# Minibinder variants against a chorismate mutase domain-containing protein

The target is a chorismate mutase domain-containing protein.

Target sequence: MTTPNNTARTTPTTTVTAAPDSGAHTPEAAEVIRDARHRIDDLDGRIIGLIQERMAVSAVIQRERTAAGGPRLNLSREMEVLAHYSDQLGRSGTALAMTLLELSRGRV

Starting binder sequence: MSRTDKMVLEYNSLVGFLIKEYGFKDAEEFLKNFPESKIAELERKSAAYLKKNFPEASASDIDLVIDLLVFTIRSAKNQ

Here is the predicted structure of the unmutated complex.
Amino acid sequence: MTTPNNTARTTPTTTVTAAPDSGAHTPEAAEVIRDARHRIDDLDGRIIGLIQERMAVSAVIQRERTAAGGPRLNLSREMEVLAHYSDQLGRSGTALAMTLLELSRGRV
Amino acid sequence: MSRTDKMVLEYNSLVGFLIKEYGFKDAEEFLKNFPESKIAELERKSAAYLKKNFPEASASDIDLVIDLLVFTIRSAKNQ
Repeated sequence: MTTPNNTARTTPTTTVTAAPDSGAHTPEAAEVIRDARHRIDDLDGRIIGLIQERMAVSAVIQRERTAAGGPRLNLSREMEVLAHYSDQLGRSGTALAMTLLELSRGRV
Repeated sequence: MSRTDKMVLEYNSLVGFLIKEYGFKDAEEFLKNFPESKIAELERKSAAYLKKNFPEASASDIDLVIDLLVFTIRSAKNQ
């Protein structure tokens, strides 16, 4: 009862779903955009993982500072992070860095 | 003096000015109690203060200092 119609004779229409939604003018452009979107999804997963790792590392640093009697917040360090992201990514980088600092404080 | 060291000086000078300008007792009271409704005014006064008192500071570094101050005020209210 298994229909073989999806193995050897996949119709071109099963791939056409990307063309109208992508804003592409040709099937070739639609395929490029679809492949690029898959790569973006992969990059986003990796970025999220790196943010989570950054949060874990920041928690270790904060714990070691507290155990040593140091301050929980470090103005100089936060300024360095903001400047670094701003230099590399501009004003949107500053906004991203502030979000990362908020996540690292263990809030939200 | 490094860029970051200069920005820390600018930030601390700015906080001292704003404490006096808005009549707060100290930095803790200022950061924890500054009203959200006045943030836009604070940003304008802060930019004017930093441009006047730190004329060698770049516009982008002034913006970073003010952005961090506003972030700190908003974070302090959530504690």

All structures and binding effects described here are computed predictions, not measurements.

## Arg3Asn/Phe71Met

The Arg3Asn/Phe71Met design is predicted to bind more weakly than the starting binder, which remains the parent sequence. In binder helix 1, Arg3 forms a salt bridge with target Asp87, whereas the shorter, neutral Asn3 finds no lasting partner. In helix 4, Met71 retains the packing of Phe71 against target Met98, Leu101, Glu102 and Arg105, so the lost bridge is the likelier cause.

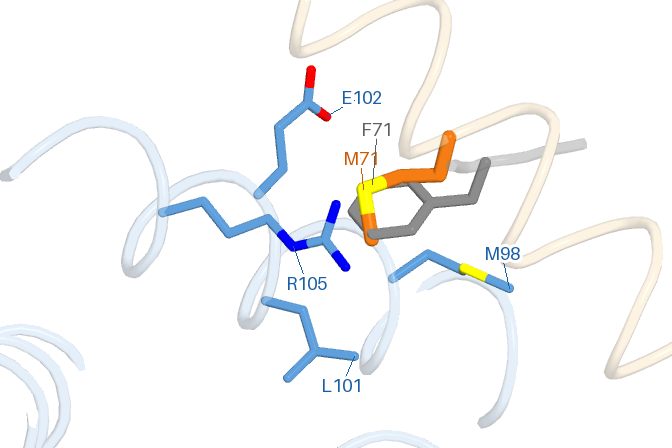
Phe71Met with the old side chain in gray, the new one in orange, and target Met98, Leu101, Glu102 and Arg105 in blue. Throughout, dashed lines are the polar contacts of just the one model drawn; the text goes by what most predictions agree on, which may be fewer bonds.

## Asp63Leu/Leu64Trp/Leu68His

Asp63Leu/Leu64Trp/Leu68His is expected to reduce affinity sharply. In the parent's helix 4, Asp63 pairs with target Arg91, Leu64 lies against target Leu82, Ala83, Ser86 and Thr94, and Leu68 meets target Met79 and Leu82. The variant cannot be placed reliably, but bulky tryptophan and polar histidine may fit poorly where the leucines sat.

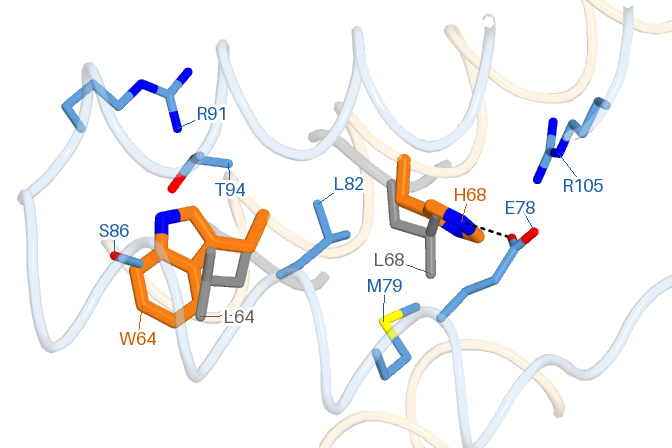
Leu68His and Leu64Trp with target Met79, Leu82, Ser86 and Thr94.

## Thr4Ser/Asn12Trp

With Thr4Ser/Asn12Trp in helix 1, the binder is predicted to bind more weakly. Thr4 touches target Ser76, Met79 and Glu80, but serine, lacking its methyl group, keeps only Glu80. Trp12 rests on target Leu75, which Asn12 only grazes, yet this apparently fails to compensate.

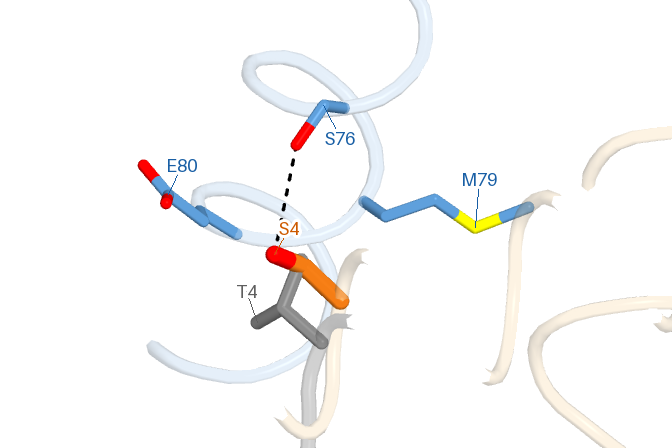
Thr4Ser beside target Ser76, Met79 and Glu80.

## Met7Tyr/Ser75Asp/Gln79Tyr

Met7Tyr/Ser75Asp/Gln79Tyr is expected to reduce affinity. In the parent, Met7 contacts target Met79, Ser75 hydrogen-bonds to target Glu102, and the terminal Gln79 brushes target Arg107. The new contacts are uncertain, although repulsion between binder Asp75 and target Glu102 is one possible cost.

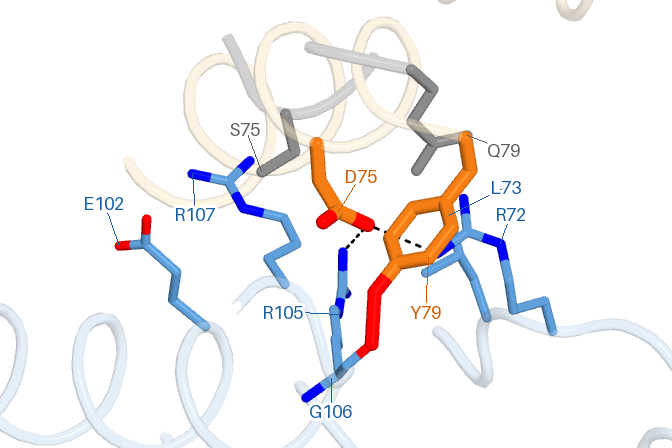
Ser75Asp and Gln79Tyr with target Glu102, Arg105 and Arg107.

## Arg3Tyr/Asn12Leu/Leu68Asn

The Arg3Tyr/Asn12Leu/Leu68Asn design is predicted to bind far more weakly, and its bound arrangement is unresolved. It removes the charge that pairs with target Asp87 and substitutes a polar amide for the leucine facing target Met79 and Leu82. Either change could matter more than that of binder Asn12, which scarcely reaches target Leu75.

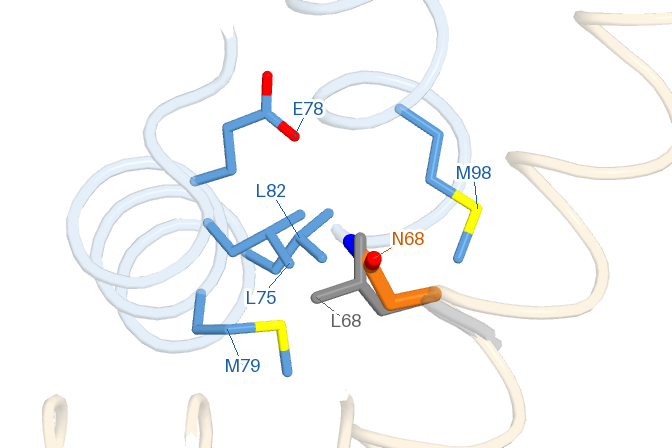
Leu68Asn with target Leu75, Glu78, Met79 and Leu82.

## Arg3Thr

Arg3Thr alone is expected to reduce affinity, and it leaves no dependable model of the complex. Short, uncharged threonine cannot reproduce the salt bridge to target Asp87, which suggests that this pairing helps anchor helix 1.

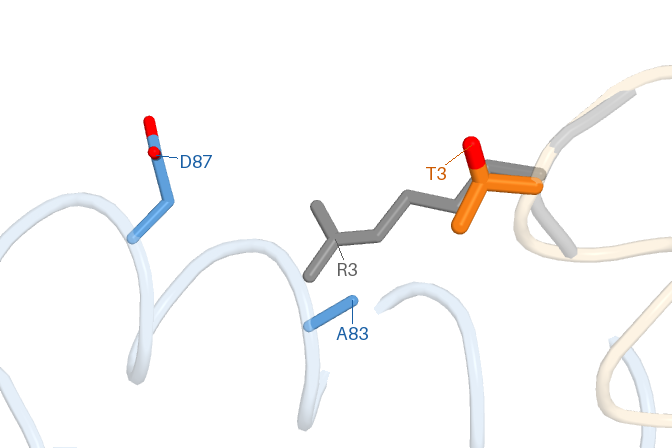
Arg3Thr near target Ala83 and Asp87.

## Met7Gly/Asp67Met/Phe71Tyr

For Met7Gly/Asp67Met/Phe71Tyr, the prediction is weaker binding. The mutations delete the side chain touching target Met79, remove the charge paired with target Arg91, and add a hydroxyl to the ring against target Met98 and Leu101. Glycine may also destabilize helix 1, but the variant's placement is uncertain and these effects cannot be separated.

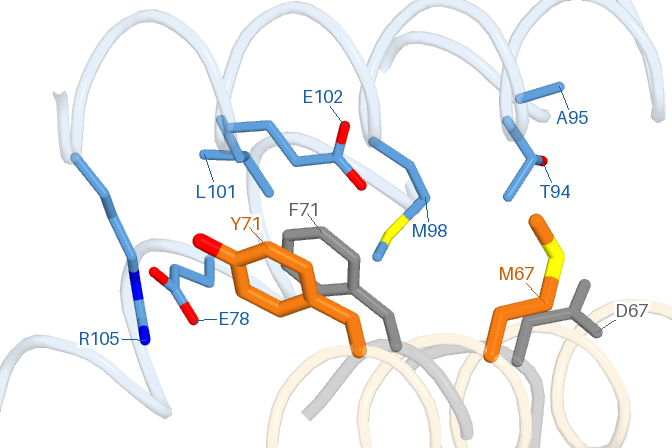
Phe71Tyr and Asp67Met with target Thr94, Met98, Leu101 and Glu102.

## Leu68Tyr

Leu68Tyr is predicted to bind more tightly, and this design becomes the parent sequence. Tyrosine preserves the leucine's contacts with target Met79 and Leu82, extends to target Leu75 and Glu78, and hydrogen-bonds to target Glu78 and Arg105. A ring tipped with a hydroxyl appears well suited to this hydrophobic patch with a charged rim.

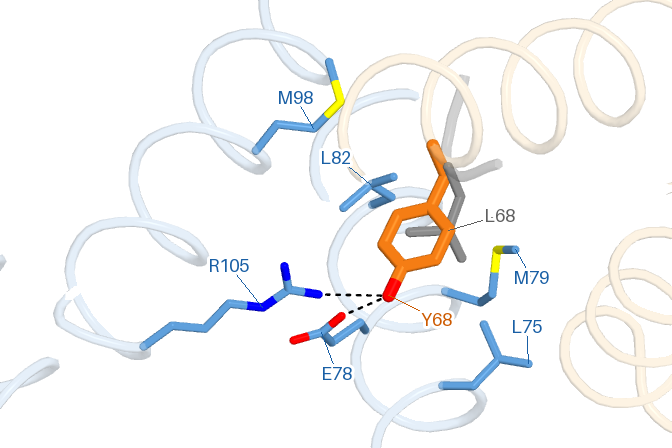
Leu68Tyr among target Leu75, Glu78, Met79, Leu82 and Arg105.

## Arg3Leu/Tyr68Phe

Arg3Leu/Tyr68Phe is expected to reduce affinity greatly relative to the new parent, and no trustworthy binding mode emerges. Leucine cannot form the salt bridge with target Asp87, and phenylalanine lacks the hydroxyl for bonding to target Glu78 and Arg105. Both losses plausibly contribute, in unknown proportions.

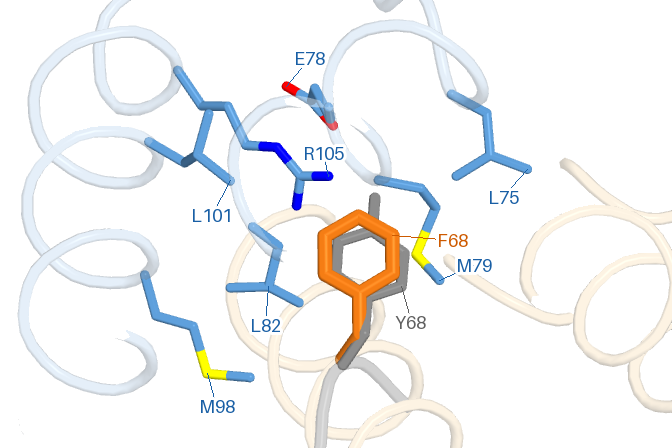
Tyr68Phe with target Glu78, Met79, Leu82 and Arg105.

## Tyr11Ile/Leu64Phe/Asp67His

A binder carrying Tyr11Ile/Leu64Phe/Asp67His is predicted to bind much more weakly. In the parent, Tyr11 covers target Leu75 and Met79, Leu64 sits among target Leu82, Ala83, Ser86 and Thr94, and Asp67 pairs with target Arg91. Reduced coverage, crowding and lost charge are possible causes, though no reliable complex is available to check them.

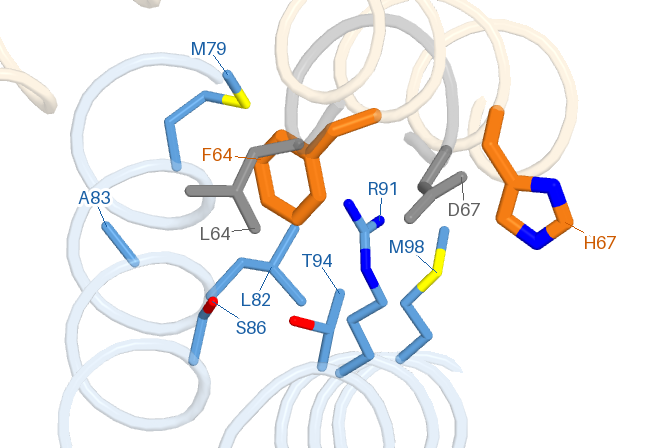
Leu64Phe and Asp67His with target Leu82, Ser86, Arg91 and Thr94.

## Ser60Lys/Ser75Arg

Ser60Lys/Ser75Arg, toward opposite ends of helix 4, is expected to enhance affinity, and both mutations are carried forward. Ser60 has no stable contact, whereas Lys60 lies against target Ser86 and forms a salt bridge with target Asp87. Binder Ser75, now only skimming target Glu102 and Arg105, gives way to an arginine that pairs with target Glu78. Together, the new bridges seem to outweigh any repulsion between Arg75 and the nearby target Arg105.

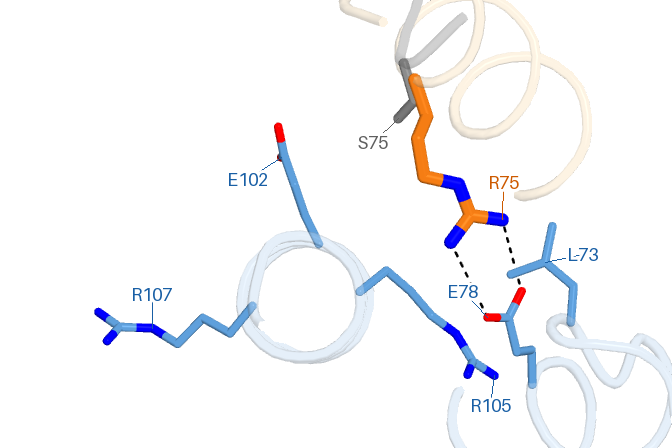
Ser75Arg with target Glu78, Glu102 and Arg105.

## Arg3Phe/Asn78Tyr

The Arg3Phe/Asn78Tyr design is predicted to bind far more weakly. Phe3 trades the bridge to target Asp87 for contact with target Ala83, while Tyr78 makes no persistent contact where Asn78 grazed target Glu102. Binder Lys60 and Leu64 also lose target Ser86. Although Asp63 gains a bridge to target Arg91, this apparently cannot offset the losses.

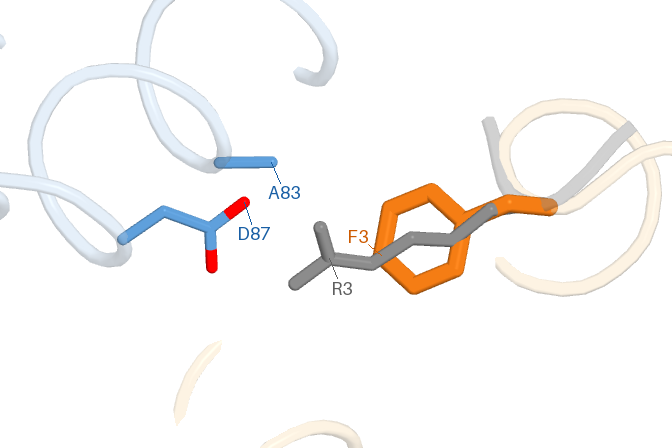
Arg3Phe beside target Ala83 and Asp87.

## Asn12Asp/Leu64Pro

Asn12Asp/Leu64Pro is expected to reduce affinity. Asp12 gains a salt bridge with target Arg72, but Pro64 keeps only marginal contact with target Leu82 and Thr94, and several other contacts shift. The loss of leucine's packing, perhaps compounded by proline straining helix 4, probably dominates.

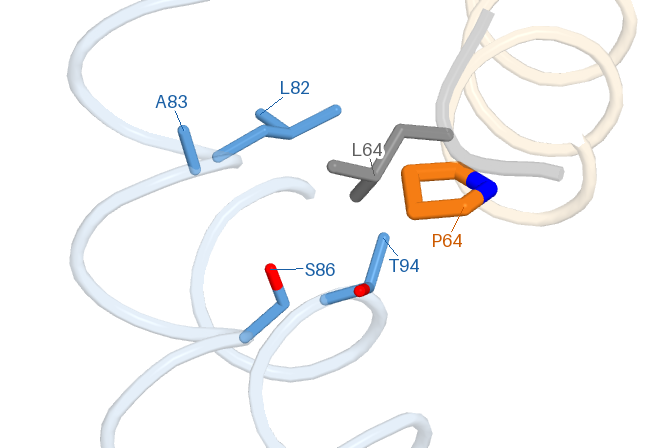
Leu64Pro with target Leu82, Ala83, Ser86 and Thr94.

## Met7Val

With Met7Val, binding is predicted to weaken. Valine settles against target Met79, which Met7 touches only lightly in this parent, and Asp63 gains a bridge to target Arg91. These gains do not explain the outcome. Binder Leu64 loses target Ser86 and Thr94, however, so the β-branched residue may alter how the binder sits.

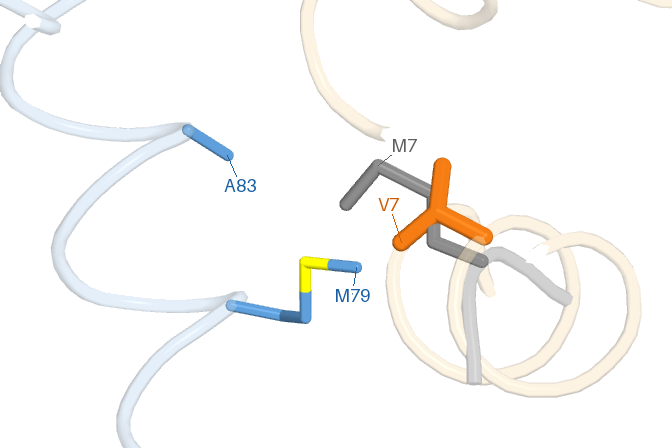
Met7Val next to target Met79 and Ala83.

## Asp67Val

Asp67Val is expected to leave affinity about unchanged, and the parent sequence is retained. A salt bridge with target Arg91 gives way to hydrophobic contact with target Met98, while binder Leu64 loses target Leu82. The gain and losses appear to balance.

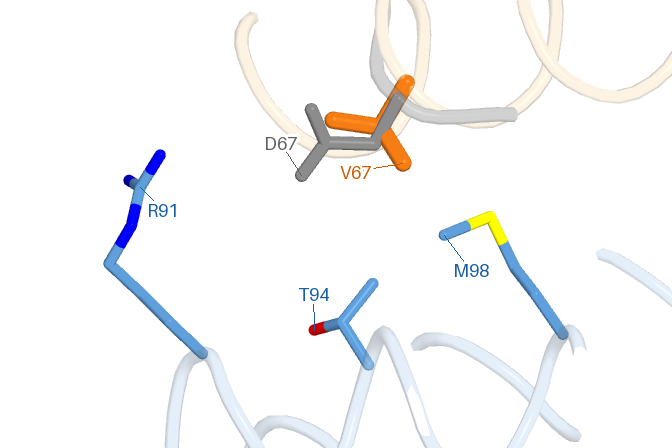
Asp67Val with target Arg91, Thr94 and Met98.

## Thr4Ile/Glu43Arg/Asp63Glu

The Thr4Ile/Glu43Arg/Asp63Glu design is predicted to bind more tightly and becomes the parent sequence. The more hydrophobic Ile4 adds target Met79 to the existing contacts with target Ser76 and Glu80. Glu63, one methylene longer than aspartate, forms a salt bridge with target Arg91, which Asp63 hardly reaches in the preceding parent. Elsewhere, binder Asp67 gains target Thr94 and Leu64 loses target Leu82. Position 43, in helix 3, makes no sustained contact before or after, so Ile4 and Glu63 are the likelier contributors, though neither is tested alone.

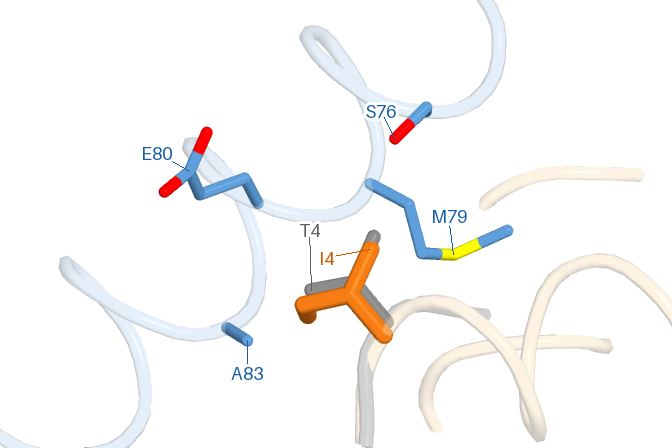
Thr4Ile beside target Ser76, Met79, Glu80 and Ala83.

## Ile4Tyr/Tyr68Asp/Phe71Tyr

Ile4Tyr/Tyr68Asp/Phe71Tyr is expected to reduce affinity severely, and the variant has no well-defined position on the target. Aspartate would remove the ring covering target Leu75, Met79 and Leu82 and bring a like charge near target Glu78. The new tyrosines may also fit poorly where Ile4 meets target Met79 and Phe71 meets target Met98.

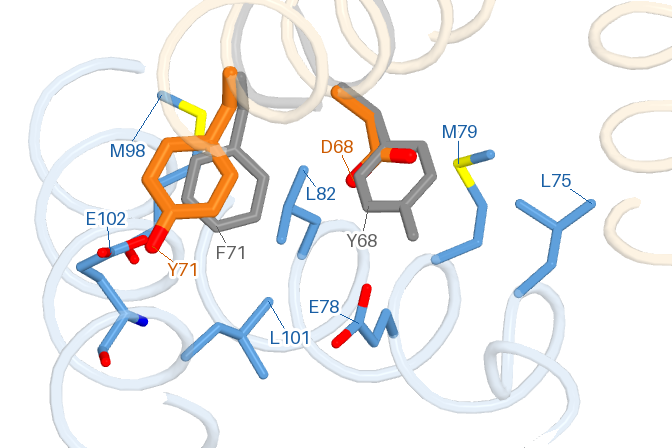
Tyr68Asp and Phe71Tyr, laid onto the earlier design's pose, with target Glu78, Met79, Leu82, Met98 and Leu101.

## The final design and what the target favors

The best design carries Thr4Ile/Glu43Arg/Ser60Lys/Asp63Glu/Leu68Tyr/Ser75Arg. It is predicted to bind far more tightly than the starting binder, and its interface is modelled with confidence.

Final binder sequence: MSRIDKMVLEYNSLVGFLIKEYGFKDAEEFLKNFPESKIAELRRKSAAYLKKNFPEASAKDIELVIDYLVFTIRRAKNQ

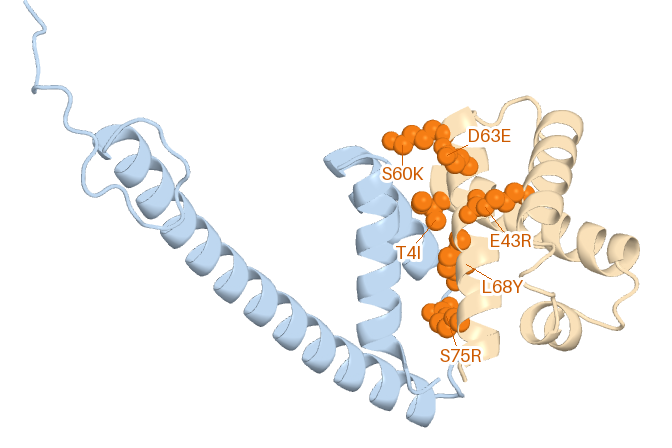
The final complex, with the target in pale blue, the binder in pale orange, and side chains that differ from the start as orange spheres.

The predictions favor a largely hydrophobic center built from binder helices 1 and 4. Tyrosine at position 68, the only mutation to improve predicted binding when tested alone, covers target Leu75, Met79 and Leu82 while hydrogen-bonding to target Glu78. Ile4, Met7, Val8 and Tyr11 supply nonpolar surface around target Leu75 and Met79. Leu64 fits against target Ala83, Ser86 and Thr94, and Phe71 against target Met98, Leu101 and Glu102.

Around this center, the predictions favor long side chains of complementary charge: Arg3 and Lys60 for target Asp87, Glu63 for target Arg91, and Arg75 for target Glu78. Position 67 accepts either aspartate or valine. The predictions argue against removing the charge at position 3 or shortening Met7 to valine. On evidence from combined mutations only, they also disfavor aromatic residues or proline at 64, serine or tyrosine at 4, tyrosine at 71, and histidine, asparagine, aspartate or phenylalanine at 68.